Sequence changes at the interface between a nanobody and an archaeal PadR protein

The target is a transcription regulator PadR N-terminal domain-containing protein from Archaea, and this sequence may represent one domain of it: MVAEHPLANGISVRAFRTGFLKLAILQLVGARPMHGYAIMKEIERLTTSGWRPSPGSIYPTLQELVDSGLLSSRPEGRKQVYEITPLGERVLADALEHTRRGIVSLQKLLDYRPE

The starting binder is a nanobody (VHH): EVQLVESGGGVVQPGGSLRLSCAASGFTFDTLAESWVRQAPGKGPEWVSSILIRDDTTMYADSVKGRFTISRDNSKNTLYLQMNSLRPEDTALYYCAKDDFPFLGLLRSSQGTLVTVSS

This is the structural model for those sequences.
């Protein structure tokens, strides 16, 4: 892997995981209200690698989504339950559409050298 | 890199009006929504309003519906917030943000523009 190439420096694995985490949260919470621990467990179950986001990454991410209006939260006992907002539903729908097109484009890029 | 610069804040009396601007420069890939978020002293961020790029649908927090209007001018790459009937509780630092693919819900950091509503 060419670690110091300028293009490689512009592509961050951490930034990609952050975007995936936000999309996953919106998709899961869009299906039903969930608390943060359930979201972590469900992401782990759904990824092929068994990746489970840490509390230190997921809770700040949930707060960002609440602060930007994509989610709301409410207390339920000792836990916070997250729910998608009407704005969040629209942004999620558009993001999924863009993601589907992006997957097609990425596949073409990965296959650029057919042999 | 996107750079966002807010302007238009100031001190106004209750019932007054202000128009905030947010000029964007730099390159974005797929902007999904543009937003205003505010932060009052000693409080956390509060979403105010958003405009969806695909169809220009606008959405507002209940606390500002009927008083604030979000709009954008693509030719100037500028987002606006028209604030009417201002109240002391609207006093806050106002930030603009973009929700770009793939960084969904990312609040773009900026200095904000201060709005103070007081007698």
């Amino acid at each position: 892997m060419v670690a110091e190439h300028p293009l490689a420096n512009g592509i961050s694995v951490r930034a990609f995981r952050t975007g995936f985490l936000k999309l996953a949260i919106l998709q899961l919470v869009g299906a039903r209200p969930m608390h943060g621990y359930a979201i972590m467990k469900e992401i782990e179950r759904l990824t092929t690698s068994g990746w489970r986001p840490s509390p230190g990454s997921i809770y700040p991410t949930l707060q960002e989504l609440v602060d930007s209006g994509l989610l709301s939260s409410r207390p339920e006992g000792r836990k916070q339950v997250y729910e998608i907002t009407p704005l969040g539903e629209r942004v999620l729908a558009d993001a999924l559409e863009h993601t589907r097109r992006g997957i097609v484009s990425l596949q073409k890029l990965l296959d650029y050298r057919p042999e | 890199e996107v750079q966002l610069v807010e302007s238009g804040g100031g001190v106004v009396q209750p019932g007054g009006s202000l128009r905030l601007s947010c000029a964007a420069s730099g390159f974005t890939f797929d902007t999904l929504a543009e937003s205003w978020v505010r932060q009052a002293p000693g409080k956390g961020p509060e979403w105010v309003s958003s405009i969806l790029i695909r169809d220009d649908t606008t959405m507002y927090a209940d606390s500002v519906k009927g008083r604030f209007t979000i709009s954008r001018d693509n030719s100037k790459n500028t987002l606006y917030l028209q604030m009417n009937s201002l109240r002391p509780e609207d006093t806050a630092l106002y930030y603009c943000a973009k929700d770009d693919f793939p960084f969904l819900g990312l609040l773009r950091s900026s200095q904000g523009t201060l709005v103070t509503v007081s007698s």

The site is largely helical. Binder W47, S50 and M59 gather around target L87, while binder D55 pairs with target R90 and binder R54 with target D94 and E97. The nanobody's third binding loop, CDR3, reaches target K22, L23, A95 and H98. Numbering runs sequentially along each chain and follows no antibody scheme. All structures and effects described here come from prediction, and no binding has been measured.

The first mutant changes L to V at position 32 in CDR1, L to F at position 52 and T to E at position 57 in CDR2, and G to P at position 105 in CDR3. It is predicted to strengthen binding and becomes the current lead. Where leucine met only target R90, F52 also covers L87 and V91, and E57 turns a faint contact with that arginine into a salt bridge. V32 trades target H98 for V91 and D94, and binder F101 moves from target H98 and T99 toward K22 and A95. Better nonpolar coverage and charge pairing are plausible causes, although no mutation is isolated.

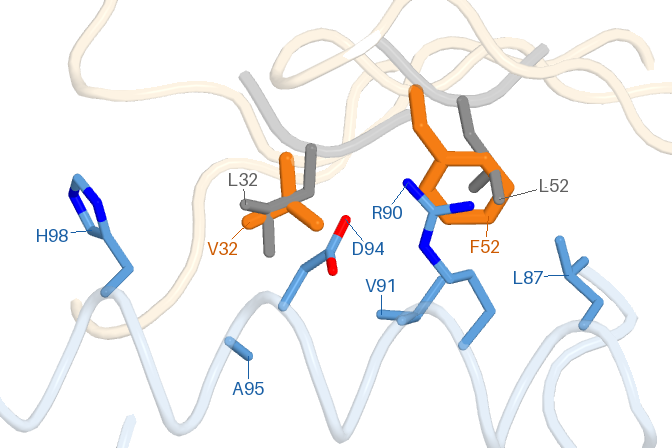
L to V at position 32 and L to F at position 52, with old side chains gray, new ones orange, and target residues including L87, R90 and V91 blue. Throughout, dashed lines are the polar contacts of just the one model drawn; only those that persist from model to model count as bonds in the text.

Changing D to E at position 55 and M to V at position 59 is predicted to weaken binding greatly. The mutant cannot be placed reliably on the target. In the lead, D55 pairs with target R90 and M59 lies against target P86 and L87, so a longer acid may fit poorly and valine may fall short.

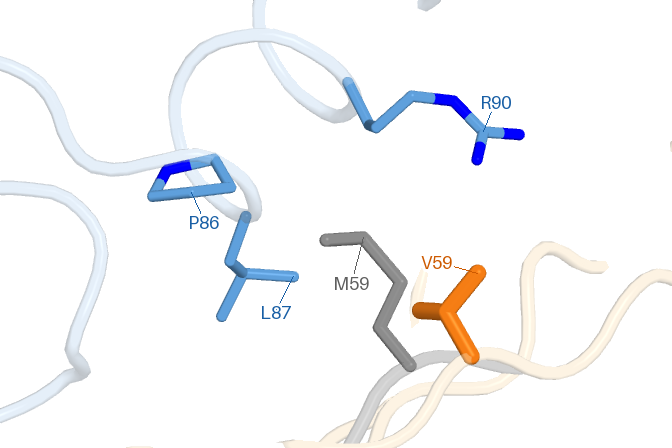
M to V at position 59, beside target P86, L87 and R90.

The next mutant combines F to E at position 52, D to I at position 99, F to M at position 101 and P to Y at position 102. Predicted binding is much weaker, and no dependable pose emerges. The mutations remove the rings lying on either side of target V91, and a charge at position 52 probably suits that nonpolar surface badly.

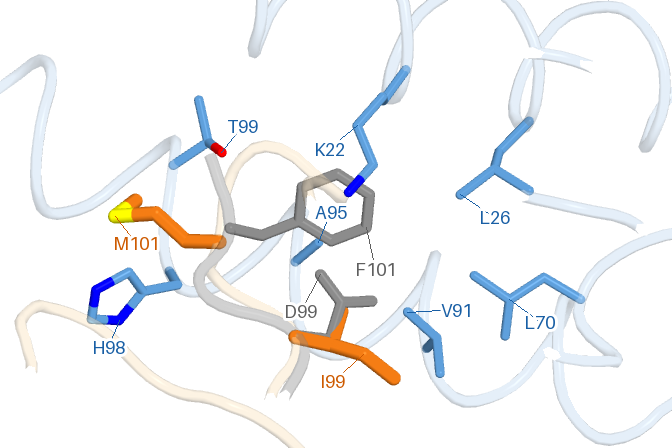
F to M at position 101 and D to I at position 99, laid onto the lead's pose near target K22, L26, L70 and V91.

With V to F at position 32 and R to K at position 54, predicted binding is essentially unchanged, and the lead stays. F32 keeps target V91 and D94 while exchanging A95 for H98. The salt bridge from position 54 moves from target D94 to E97. These look like even trades.

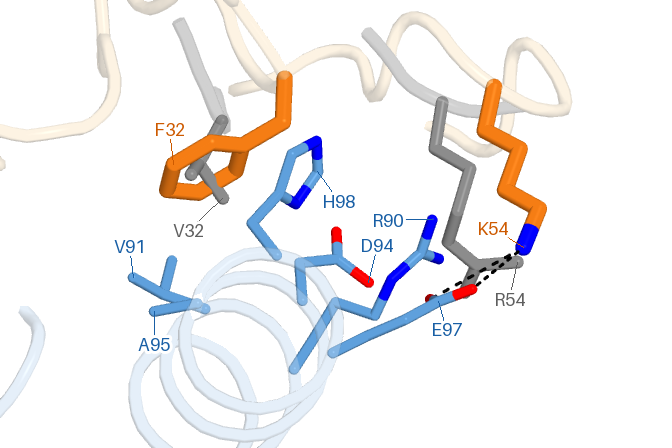
V to F at position 32 and R to K at position 54, with target V91, D94, E97 and H98.

Mutating D to N at position 30, F to W at position 101, F to A at position 103 and R to Y at position 108 also leaves predicted binding about level, and none is kept. W101 retains target A95 and meets L23 in place of K22, L26 and V91. A103 gives up target F16 and N30 loosens from target H98, but binder L104 settles against target K22, perhaps compensating.

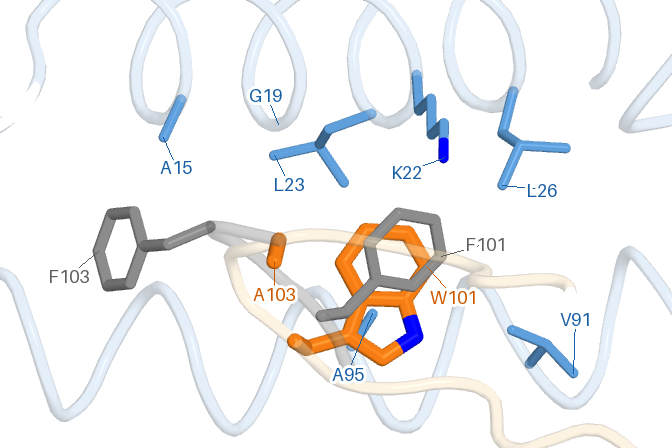
F to W at position 101 and F to A at position 103, near target G19, K22, L23 and A95.

Together, F to Y at position 52 and F to W at position 103 are predicted to weaken binding sharply. The lead's rings rest on the target's L87 patch and F16, respectively. An added hydroxyl or larger ring may be hard to accommodate, but without a trustworthy pose this remains conjecture.

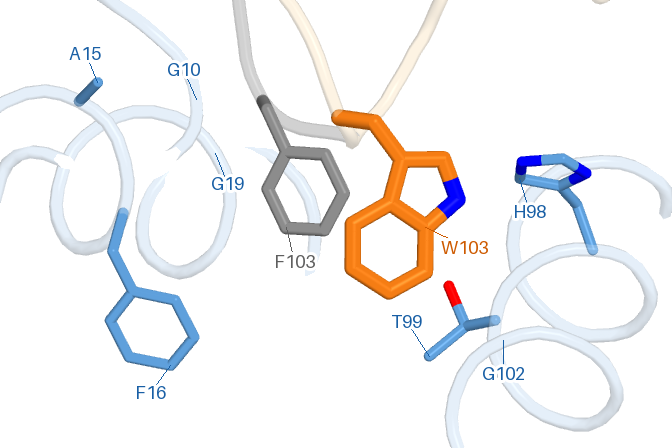
F to W at position 103, near target A15, F16 and G19.

A mutant with A to L at position 33 and L to Y at position 106 is predicted to strengthen binding greatly, and it becomes the current lead. Alanine only grazed target V91, whereas L33 reaches target L87. Y106 keeps the contact with target E64 and extends to S68. The nanobody shifts, bringing its P102 against target G19. Both larger side chains plausibly fill unused space, though their contributions cannot be separated.

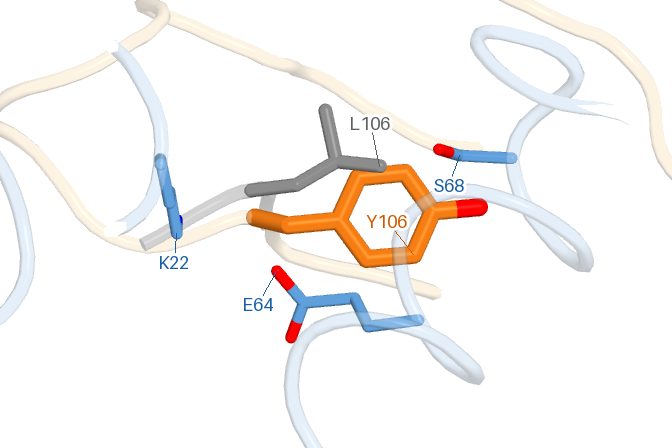
L to Y at position 106, with target K22, E64 and S68.

Changing V to F at position 32, L to A at position 33, P to I at position 102 and Y to W at position 106 is predicted to weaken binding severely. A33 loses target L87, I102 exchanges target G19 for A95, and W106 loses target E64. Binder F101 also leaves target L70 and V91. New contacts from F32 to target V91, D94 and A95 apparently cannot make up the difference.

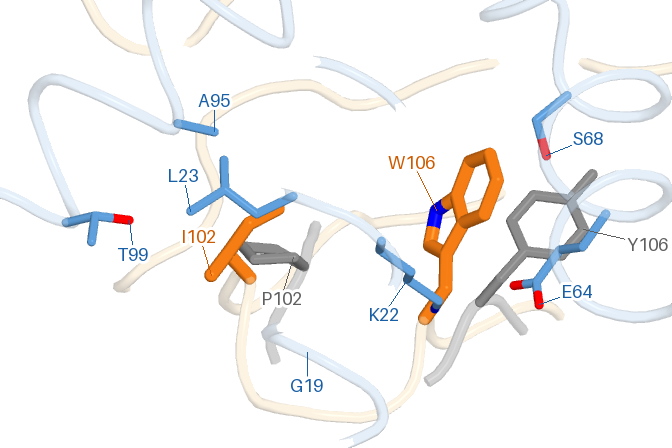
P to I at position 102 and Y to W at position 106, with target G19, L23, E64 and S68.

For F to E at position 52, D to E at position 55, F to L at position 101 and P to E at position 102, the prediction is far weaker binding. The nanobody adopts a different pose, pairing its E52 with target R52 and its E55 with target K41, while its L101 meets target R78. Acids in place of nonpolar side chains probably make the original site unfavorable.

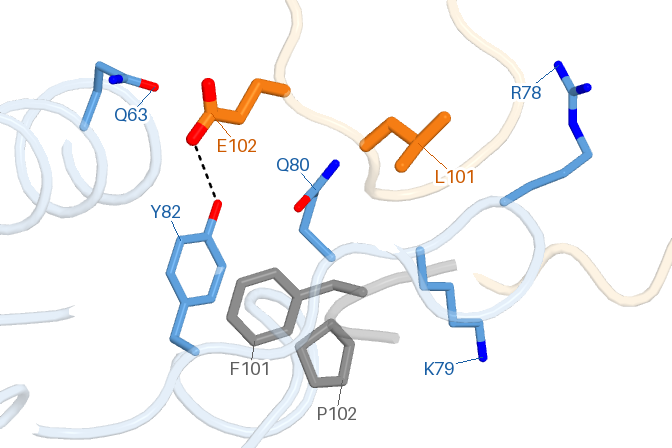
F to L at position 101 and P to E at position 102, with the lead laid onto the new pose near target R78, K79 and Q80.

The pairing of V to L at position 32 with F to G at position 103 is predicted to weaken binding. L32 gains target V91 and D94, but glycine cannot cover target F16 and G19. The pose shifts, and binder F101 leaves target K22, L23 and L26. Since alanine at position 103 was tolerated in an earlier combination, added loop flexibility may matter more than the missing ring.

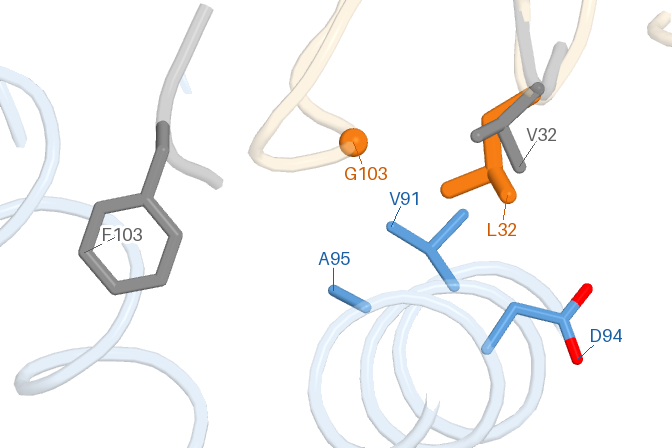
F to G at position 103 and V to L at position 32, with the lead laid onto the new pose near target V91, D94 and A95.

Another mutant carries F to L at position 27, S to F at position 50, R to K at position 54 and E to D at position 57. It is predicted to weaken binding greatly and has no reliable placement. Small S50 already touches target L87, so phenylalanine may crowd it, and the shorter D57 may struggle to reach target R90.

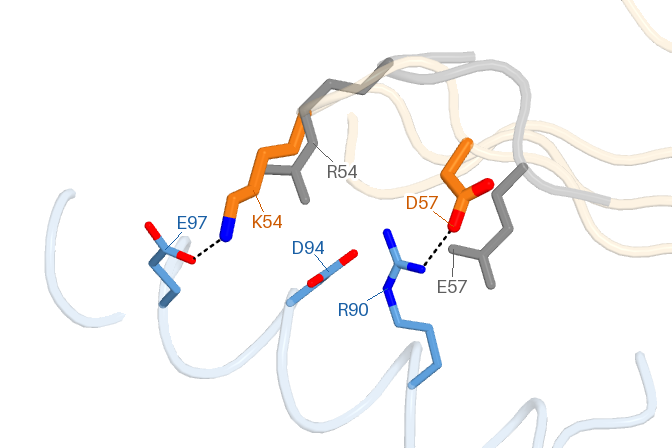
R to K at position 54 and E to D at position 57, with target R90, D94 and E97.

Changing E to M at position 34 and P to S at position 105 is predicted to weaken binding. Neither position holds a stable target contact before or after, so direct contacts do not explain this. The pose shifts and binder F101 leaves target K22, L23 and L26 for H98, suggesting an indirect effect on loop shape.

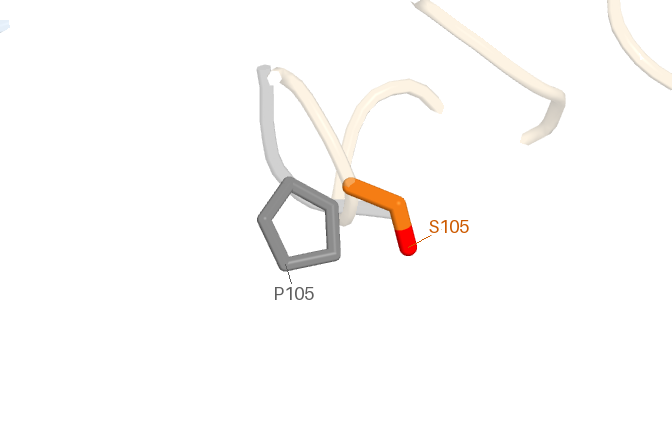
P to S at position 105, with no target residue near enough to draw.

With R to K at position 54, T to K at position 58, F to Y at position 101 and P to L at position 102, binding is again predicted to weaken. K54 lacks the arginine's bridges to target D94 and E97. Y101 meets just target D94 and A95, abandoning the patch around L23, L26 and L70, and L102 also loses target L23. That greasy patch may disfavor a hydroxyl.

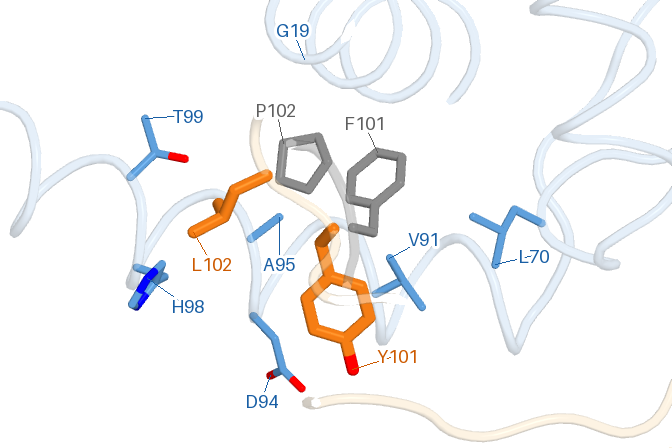
F to Y at position 101 and P to L at position 102, near target G19, L70, D94 and A95.

Mutating D to S at position 30, F to W at positions 52 and 101, and P to M at position 102 brings a large predicted weakening. W52 gains a hydrogen bond to target D94 but loses V91, and binder R54 loses its bridge to that aspartate. In the shifted pose, W101 and M102 lie on target H98, away from L23. The bulkier set may not fit the lead's arrangement.

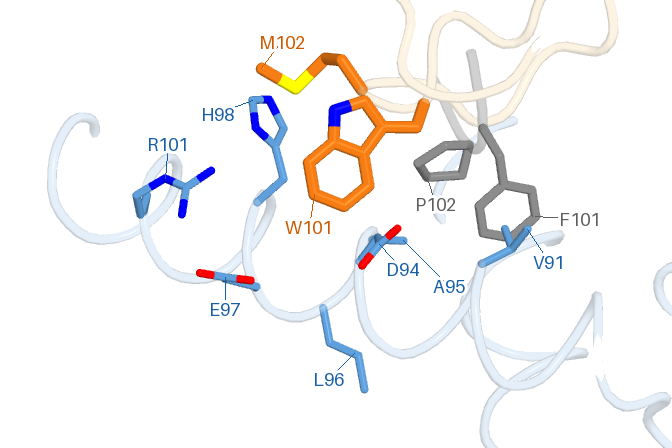
F to W at position 101 and P to M at position 102, near target D94, A95 and H98.

The combination of I to W at position 53, R to K at position 54, P to I at position 102 and Y to L at position 106 is predicted to weaken binding substantially. K54 makes no salt bridge, I102 trades target G19 for T99, and L106 loses target S68. Binder F101 and F103 lose target L23 and G19, respectively. A new bridge from binder D99 to target K22 seems insufficient compensation.

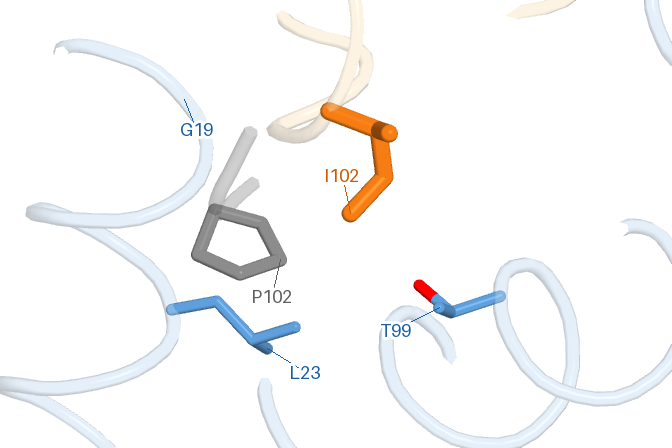
P to I at position 102, with the lead laid onto the new pose near target G19, L23 and T99.

A mutant bearing S to R at position 50, D to N at position 99, L to V at position 104 and Y to N at position 106 is predicted to bind far more weakly. R50 still touches target L87 and V104 rests on target K22, but N106 loses target E64 and S68. As the pose shifts, binder F101 leaves target K22, L23 and L26, suggesting that CDR3 is less well seated.

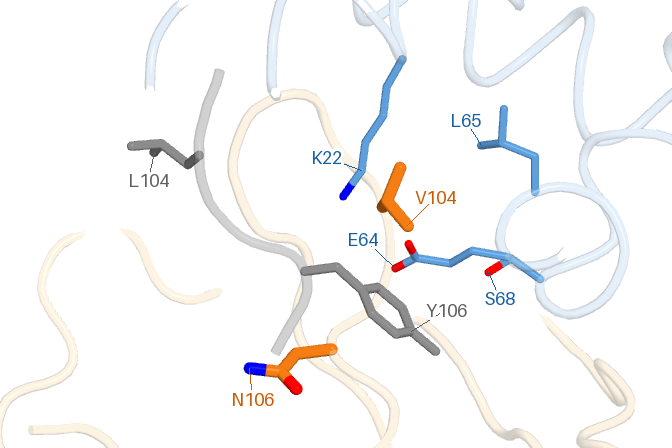
L to V at position 104 and Y to N at position 106, with the lead laid onto the new pose near target K22, E64 and S68.

The best design overall is thus the lead carrying V32, L33, F52, E57, P105 and Y106. It is predicted to bind far more strongly than the starting nanobody, with moderate confidence in the modelled interface. Its sequence is: EVQLVESGGGVVQPGGSLRLSCAASGFTFDTVLESWVRQAPGKGPEWVSSIFIRDDETMYADSVKGRFTISRDNSKNTLYLQMNSLRPEDTALYYCAKDDFPFLPYLRSSQGTLVTVSS

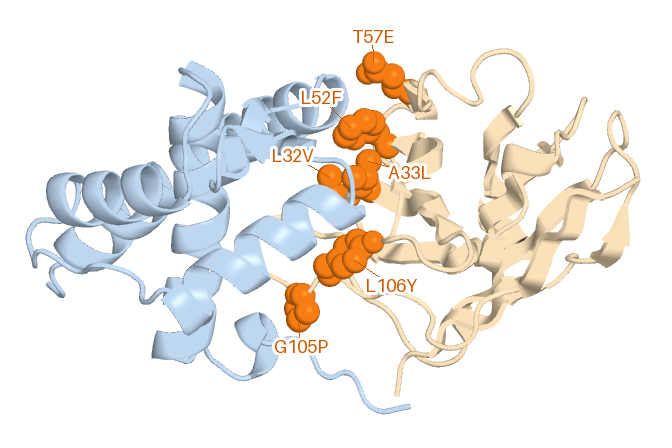
The final complex, with the target pale blue, the binder pale orange, and side chains that differ from the start as orange spheres.

Because every mutant carries several mutations, preferences at single positions remain inferences. The predictions favor close packing around target L87 by binder L33, W47, F52 and M59, with a small serine at position 50. They also favor complementary charges nearby: binder D55 and E57 for target R90, and binder R54 for target D94 and E97. In CDR3, they favor F101 against the target's L23, L26, L70 and V91 patch, prolines at positions 102 and 105, and Y106 across target E64 and S68. Position 32 appears more permissive. The combinations they disfavor put acids at positions 52 or 102, enlarge the ring at 52, add bulk at 50, introduce glycine at 103, or replace the CDR3 prolines or Y106.